Mutations in a minibinder directed at a bacterial PadR-family regulator

Target, the transcription regulator PadR N-terminal domain-containing protein: MDLLTRMEELLLLSVWRLQEDAYGLEIRQHLSELLGKDFSVGSVYVPLKRLKKRGYLTTWDSDPTDERGGRSKRFFKLTSKGVNALQQVKTVQEQTWSDLPDLGLEWYPSKATLT

Starting minibinder, 94 residues: SLEEELKAEARKILSGMSYEELMAAAKILFKEMAEGLLDDEEAFLLEIVFEELIKALVNKKKKSKFGSDFDEDSSDDEEMEELFDELFDEYENQ

Predicted complex (target, then binder):
Amino acid sequence: MDLLTRMEELLLLSVWRLQEDAYGLEIRQHLSELLGKDFSVGSVYVPLKRLKKRGYLTTWDSDPTDERGGRSKRFFKLTSKGVNALQQVKTVQEQTWSDLPDLGLEWYPSKATLT
Amino acid sequence: SLEEELKAEARKILSGMSYEELMAAAKILFKEMAEGLLDDEEAFLLEIVFEELIKALVNKKKKSKFGSDFDEDSSDDEEMEELFDELFDEYENQ
């Protein structure tokens, strides 16, 4: 079982959510909107390459058509291994968040505090 | 300021390199960074150099394409995406 970094998890989820629009600039844009910070194109492509090498992603290229000035684009797609990795992360996260003791801190407006 | 000093030193070295030399270096650095063997210090240093290297490549690509009618803020992103898509393929050789 390989542990995903937080960045790797978010990239896989971004690719999943984007479906047929999952190309480099769109993935970068989605991640920037999600986290409220600016990401360079390279900061997205390096972990995408790593994820592909590990078998979590596959790629395909669009046809070089004149509607885009003749340039092919690289699209990313989750593999079954990638989906399984995300499910494992989700399961562990659900277990670790389950039944957390109350810390008595004011920054969480819980229902117990409001009621 | 250390980061700024490293960027300035990188630009100085890279400014003397041809497109072909820059591209060869980018392929090597992209592979090293993607393999995930770097500790935090190595990653910091390589990311600085790699960022400057990519900027140099994009600028040479734009000059070659639109040397006289250059829109400096129009879309470095498209040129970067094209460059990274190319780098992505160069290391599928196992």

The site centred on the target helix running from Val41 to Lys53, flanked by Leu25, Arg28, Arg71, Arg74 and Phe76. The binder met this hydrophobic and basic surface with its second and fourth helices. All structures and outcomes here were computed, and no affinity was measured. Each trial was compared with the parent sequence, the best design up to that point.

Bearing M33N, A34I and E82D, the binder in trial 1 was predicted to bind less strongly. Asn33 preserved contact with target Val46, Ile34 reached target Lys53, and Asp82 formed salt bridges with target Arg68 and Arg71. However, binder Phe30 lost target Tyr45 and Val46, a hydrophobic loss that may have outweighed these gains.

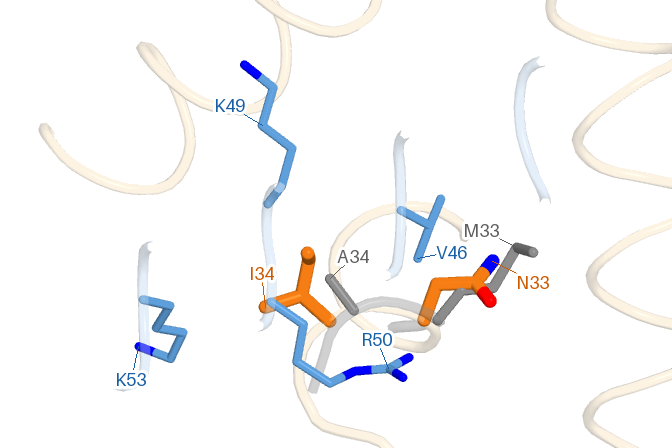
A34I and M33N near target Val46, Lys49, Arg50 and Lys53, with old side chains gray, new ones orange and target residues blue. The close-ups each come from a single predicted structure, whose polar contacts are dashed; the discussion ignores those that don't recur across predictions.

Carrying F30L, Y91R and E92Q, the binder in trial 2 was predicted to be far weaker. Leu30 lacked the aromatic ring's contact with target Lys49, neutral Gln92 gave up salt bridges to target Lys49 and Lys52, and Arg91 found no stable partner. The binder also shifted position.

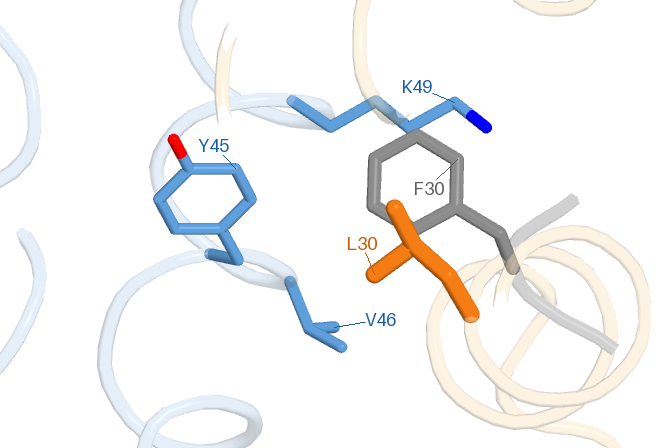
F30L near target Tyr45, Val46 and Lys49.

Following F84M, F88M and D89E in trial 3, predicted binding was greatly reduced. Phe88 had lain among target Tyr45, Leu48, Lys49, Lys52, Arg74 and Phe76, and the slimmer methionine retained only Tyr45, Lys49 and Phe76. Met84 lost target Gly42, Glu89 lost the salt bridge to target Arg74, and the binder moved.

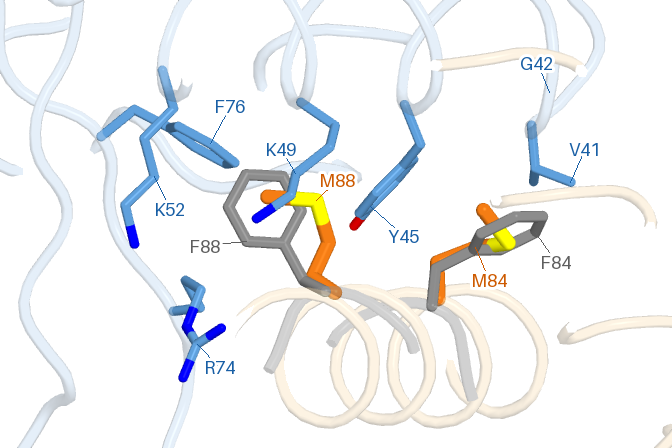
F88M and F84M near target Val41, Gly42, Tyr45, Lys49, Lys52, Arg74 and Phe76.

In the A34V, E81I and E82G variant of trial 4, modelled binding was about as strong as in the parent sequence. Ile81 traded glutamate's polar bonds for contact with target Tyr23, Gly24, Val41 and Tyr45, while Gly82 largely released target Arg71. Gains and losses may have cancelled, and the parent sequence stayed.

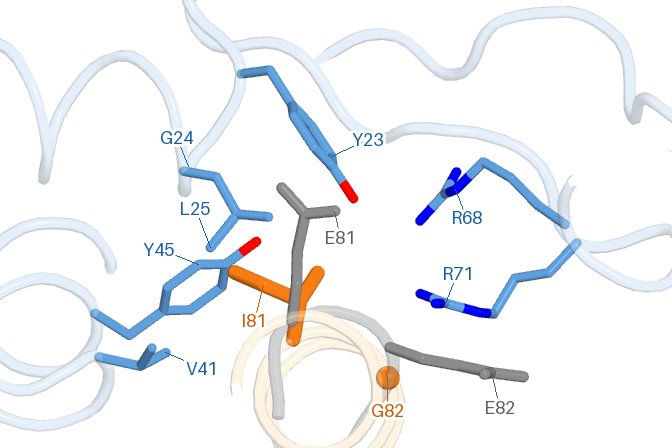
E81I and E82G near target Tyr23, Leu25, Val41, Tyr45 and Arg71.

Under E82D, D85E and E92D in trial 5, predicted affinity moved downward. Every charge was conserved, and Glu85 added a salt bridge to target Arg74. Yet the shorter Asp82 only grazed target Arg71, and binder Phe30 and Phe88 lost target Tyr45 and Leu48, respectively, suggesting a poorer fit.

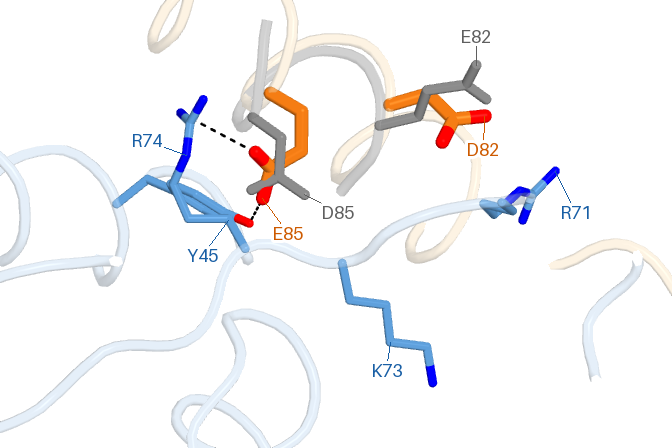
D85E and E82D near target Tyr45, Arg71, Lys73 and Arg74.

Bearing A34E, E35T and E78Y, the binder in trial 6 was expected to bind much less strongly. No reliable complex emerged, so the cause remained uncertain. Ala34 had sat against target Lys49, where glutamate might fit poorly, and threonine could not reproduce the salt bridge from Glu35 to target Lys53.

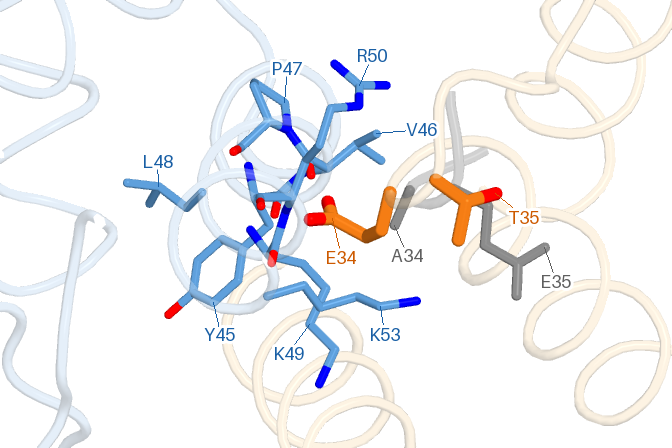
A34E and E35T overlaid on the parent pose, near target Val46, Lys49, Arg50 and Lys53.

Carrying F30H, E81Q and E92D, the binder in trial 7 was predicted to be far weaker. Its placement was again unreliable. Histidine put a polar ring where phenylalanine had covered target Tyr45 and Val46, and Gln81 lacked the charge that had paired with target Arg71 and Lys73. Either could have contributed, as could the shortened Asp92.

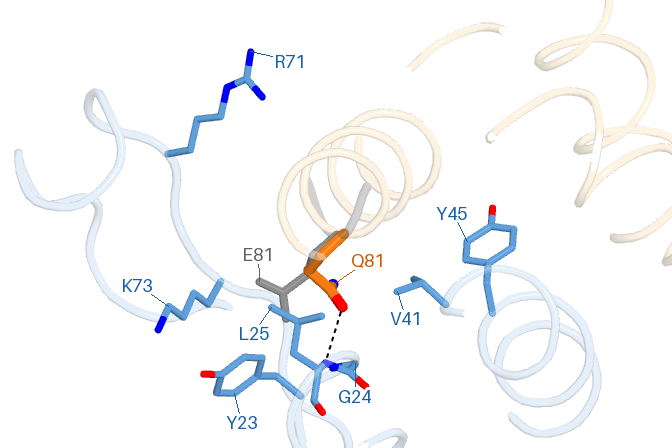
E81Q near target Leu25, Tyr45, Arg71 and Lys73.

Following F30L, D77N and M80A in trial 8, computed binding was reduced. Leu30 and Ala80 no longer held the target, where their larger predecessors had covered Val41, Tyr45, Val46 and Lys49. Asn77 lost the salt bridge to target Arg28 and moved to Val41 as the binder shifted.

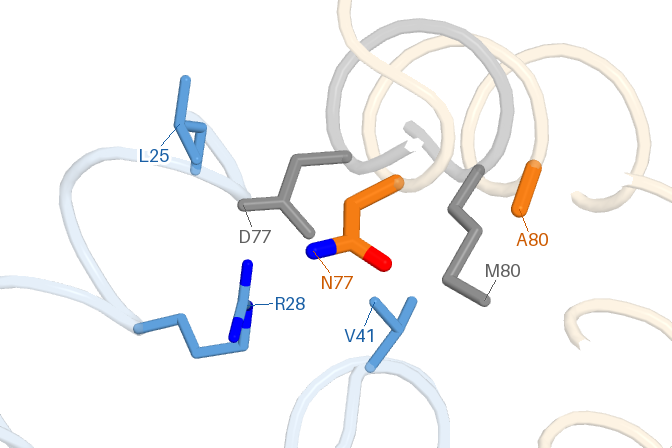
D77N and M80A near target Leu25, Arg28 and Val41.

In the A34V, L57M and F88W variant of trial 9, modelled binding was stronger, and this became the parent sequence. Trp88 lay against the same target residues as phenylalanine and also reached Thr59, suggesting that the larger ring filled this pocket better. Val34 touched target Lys49 and Arg50, Met57 made no lasting contact, and binder Tyr91 gained a hydrogen bond to target Lys53.

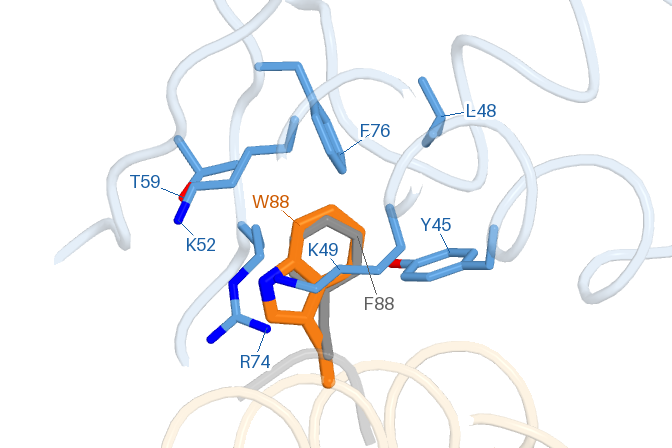
F88W among target Tyr45, Leu48, Lys49, Lys52, Thr59, Arg74 and Phe76.

Under D71S, E81V and E82A in trial 10, predicted affinity moved upward, and all three were carried forward. Val81 replaced a charged side chain with a small hydrophobic one against target Tyr23, Leu25 and Tyr45. Binder Glu79 took over the salt bridge to target Arg71, perhaps offsetting the lost charge, and binder Glu78 gained a hydrogen bond to target Tyr23. Ala82 still touched Arg71, while Ser71 of the binder lay outside the interface.

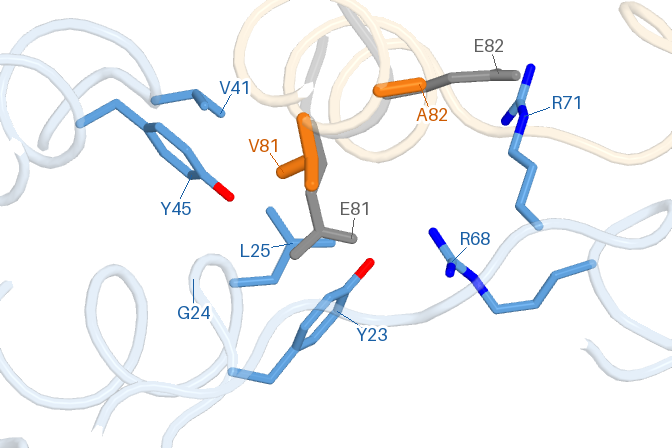
E81V and E82A near target Tyr23, Leu25, Tyr45 and Arg71.

Bearing M33D, E35Q and E78I, the binder in trial 11 was predicted to bind much less strongly. Asp33 gained salt bridges to target Lys49 and Arg50 but abandoned Val46. Ile78 could supply neither the hydrogen bond to target Tyr23 nor the salt bridge to Arg68. The new ion pairs apparently did not compensate.

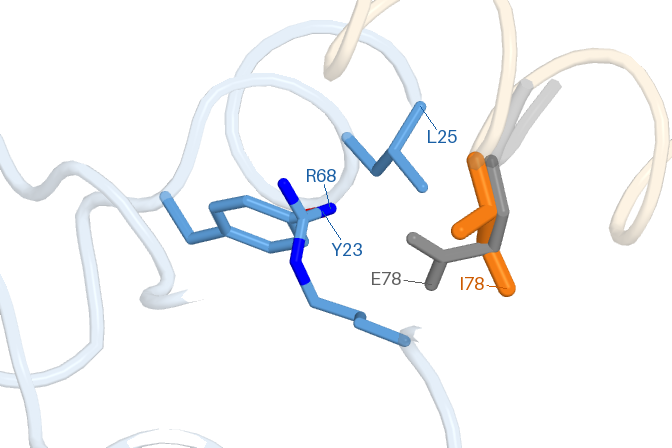
E78I near target Tyr23, Leu25 and Arg68.

Carrying E79D, A82H and F84H, the binder in trial 12 was computed to be weaker. Asp79 and His82 maintained contact with target Arg71. His84 lost target Gly42 and placed a polar ring against Val41 and Tyr45, a plausible mismatch, while binder Trp88 lost target Thr59.

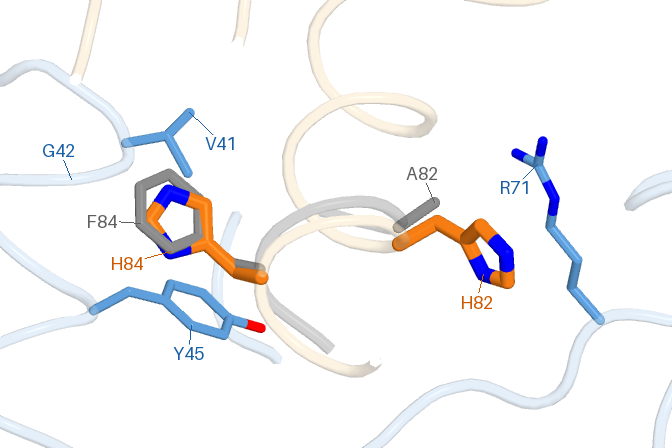
F84H and A82H near target Val41, Gly42, Tyr45 and Arg71.

Following E51Y, E79Y and D89N in trial 13, predicted binding was greatly reduced. Tyr51 touched target Ser40 without the former hydrogen bond, Tyr79 lost target Arg71, and Asn89 held target Arg74 by a hydrogen bond instead of a salt bridge. Removing these acids probably weakened attraction to the basic surface.

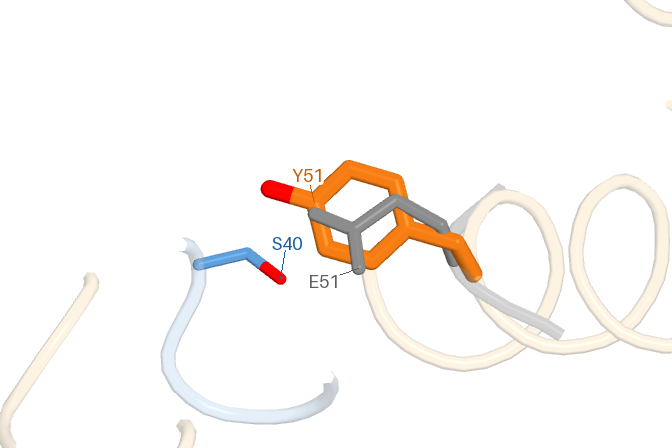
E51Y beside target Ser40.

In the E35D, D77N and F84M variant of trial 14, modelled binding was stronger, making it the parent sequence. Asp35 formed a salt bridge to target Lys53, which glutamate had by then only brushed. Asn77 gave up target Arg28 but kept Leu25. Met84 covered target Gly42 and Tyr45, and binder Val81 moved onto target Val41. D77N and F84M had each appeared in weaker variants, so their effects may have depended on the accompanying residues.

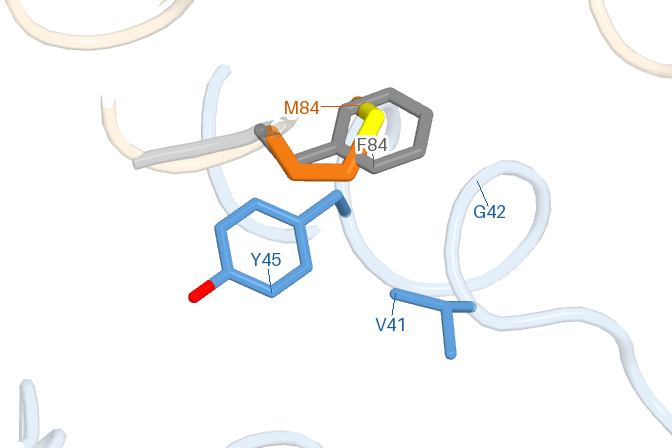
F84M near target Val41, Gly42 and Tyr45.

Under M33L, E47Y and S68P in trial 15, predicted affinity hardly moved, and the parent sequence was retained. Leu33 reproduced methionine's contact with target Val46 and its backbone hydrogen bond to Arg50. Tyr47 newly touched target Ser43 and Val46 without evident net benefit, and Pro68 remained off the interface.

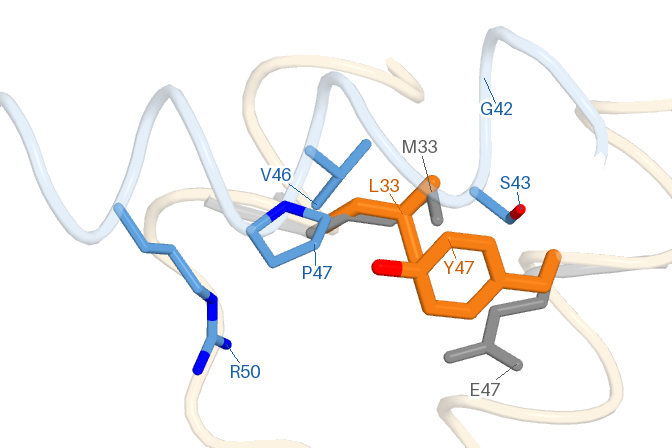
M33L and E47Y near target Gly42, Ser43, Val46, Pro47 and Arg50.

Bearing M33R, E79D and A82R, the binder in trial 16 was expected to bind less strongly. Arg33 and Arg82 brought positive charge close to target Arg50 and Arg71, respectively, probably causing repulsion. The shorter Asp79 also lost its salt bridge to Arg71.

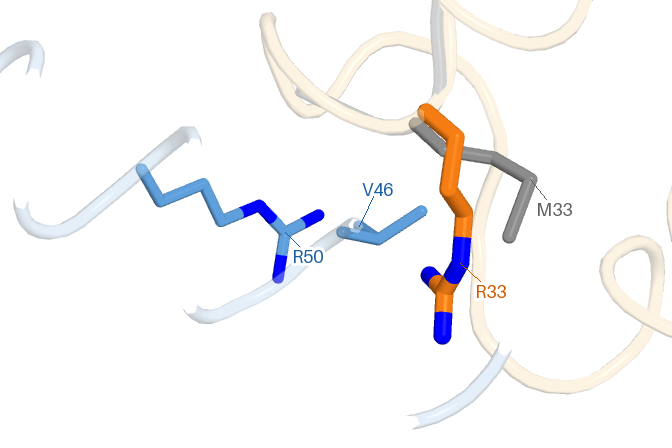
M33R near target Val46 and Arg50.

Carrying F50W, D89R and E92K, the binder in trial 17 was predicted to be far weaker, and it could not be placed reliably. Charge reversal was a likely cause, since Asp89 had paired with target Arg74 and Glu92 with target Lys49 and Lys52. The bulkier Trp50 may also have interfered.

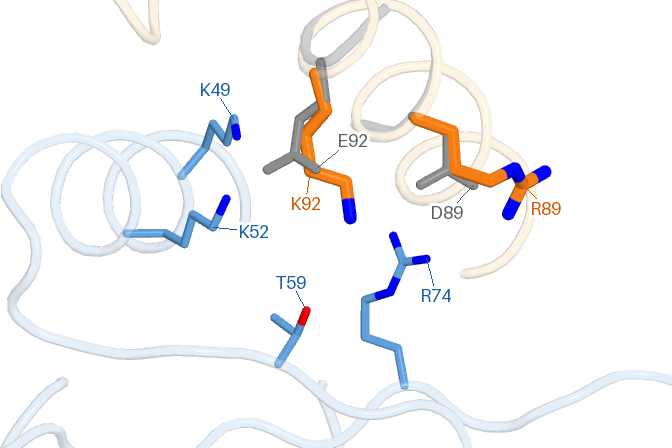
E92K and D89R overlaid on the parent pose, near target Lys49, Lys52, Thr59 and Arg74.

Following G16A, S68P and N77S in trial 18, computed binding was essentially unaltered, and the mutations were not kept. Ser77 touched target Leu25 as asparagine had, and neither Ala16 nor Pro68 engaged the target.

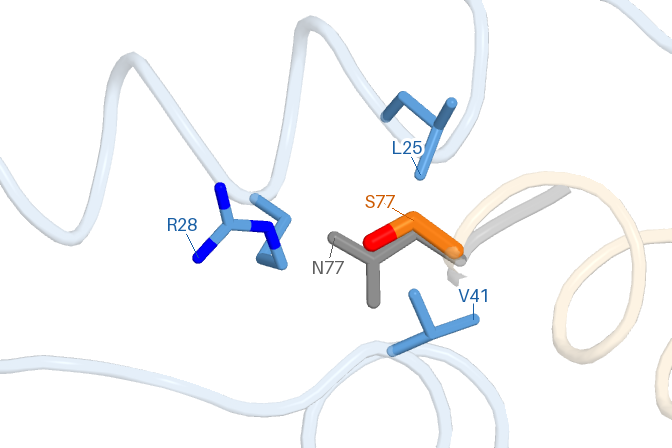
N77S near target Leu25, Arg28 and Val41.

The best design was that of trial 14, which combined A34V, E35D, L57M, D71S, D77N, E81V, E82A, F84M and F88W. Its interface was modelled with confidence, and it was predicted to bind far better than the starting design.

Final sequence: SLEEELKAEARKILSGMSYEELMAAAKILFKEMVDGLLDDEEAFLLEIVFEELIKAMVNKKKKSKFGSDFSEDSSDNEEMVALMDELWDEYENQ

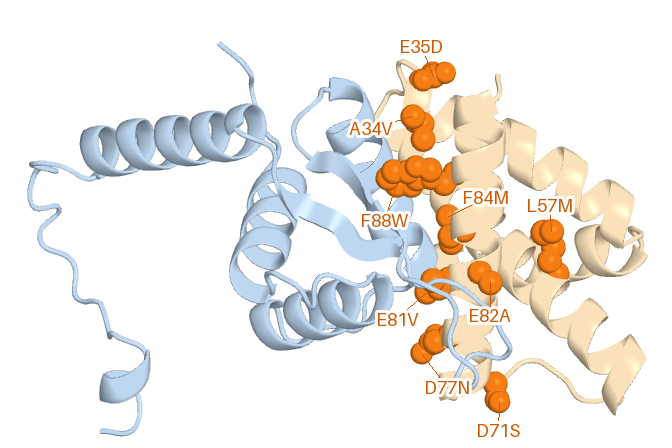
The final complex, with the target pale blue, the binder pale orange and side chains that differ from the start as orange spheres.

Because mutations were tested in groups, preferences at single positions remained inferences. The predictions favored a hydrophobic centre: a large aromatic, tryptophan, at binder position 88 between target Tyr45 and Phe76, Phe30 and methionine or leucine at 33 over target Val46, and Val34 against target Lys49. Met80, Val81 and Met84 covered the patch around target Leu25, Val41 and Tyr45.

Around this centre, the predictions favored acids facing the target's basic residues: Asp35 for Lys53, Glu78 for Arg68, Glu79 for Arg71, Asp85 and Asp89 for Arg74, and Glu92 for Lys49 and Lys52. Position 77 tolerated small neutral residues. The predictions argued against smaller side chains at 30, 80 or 88, polar ones at 30, 33 or 84, removal of the acids at 78, 79, 89 or 92, and positive charge beside the target's arginines and lysines.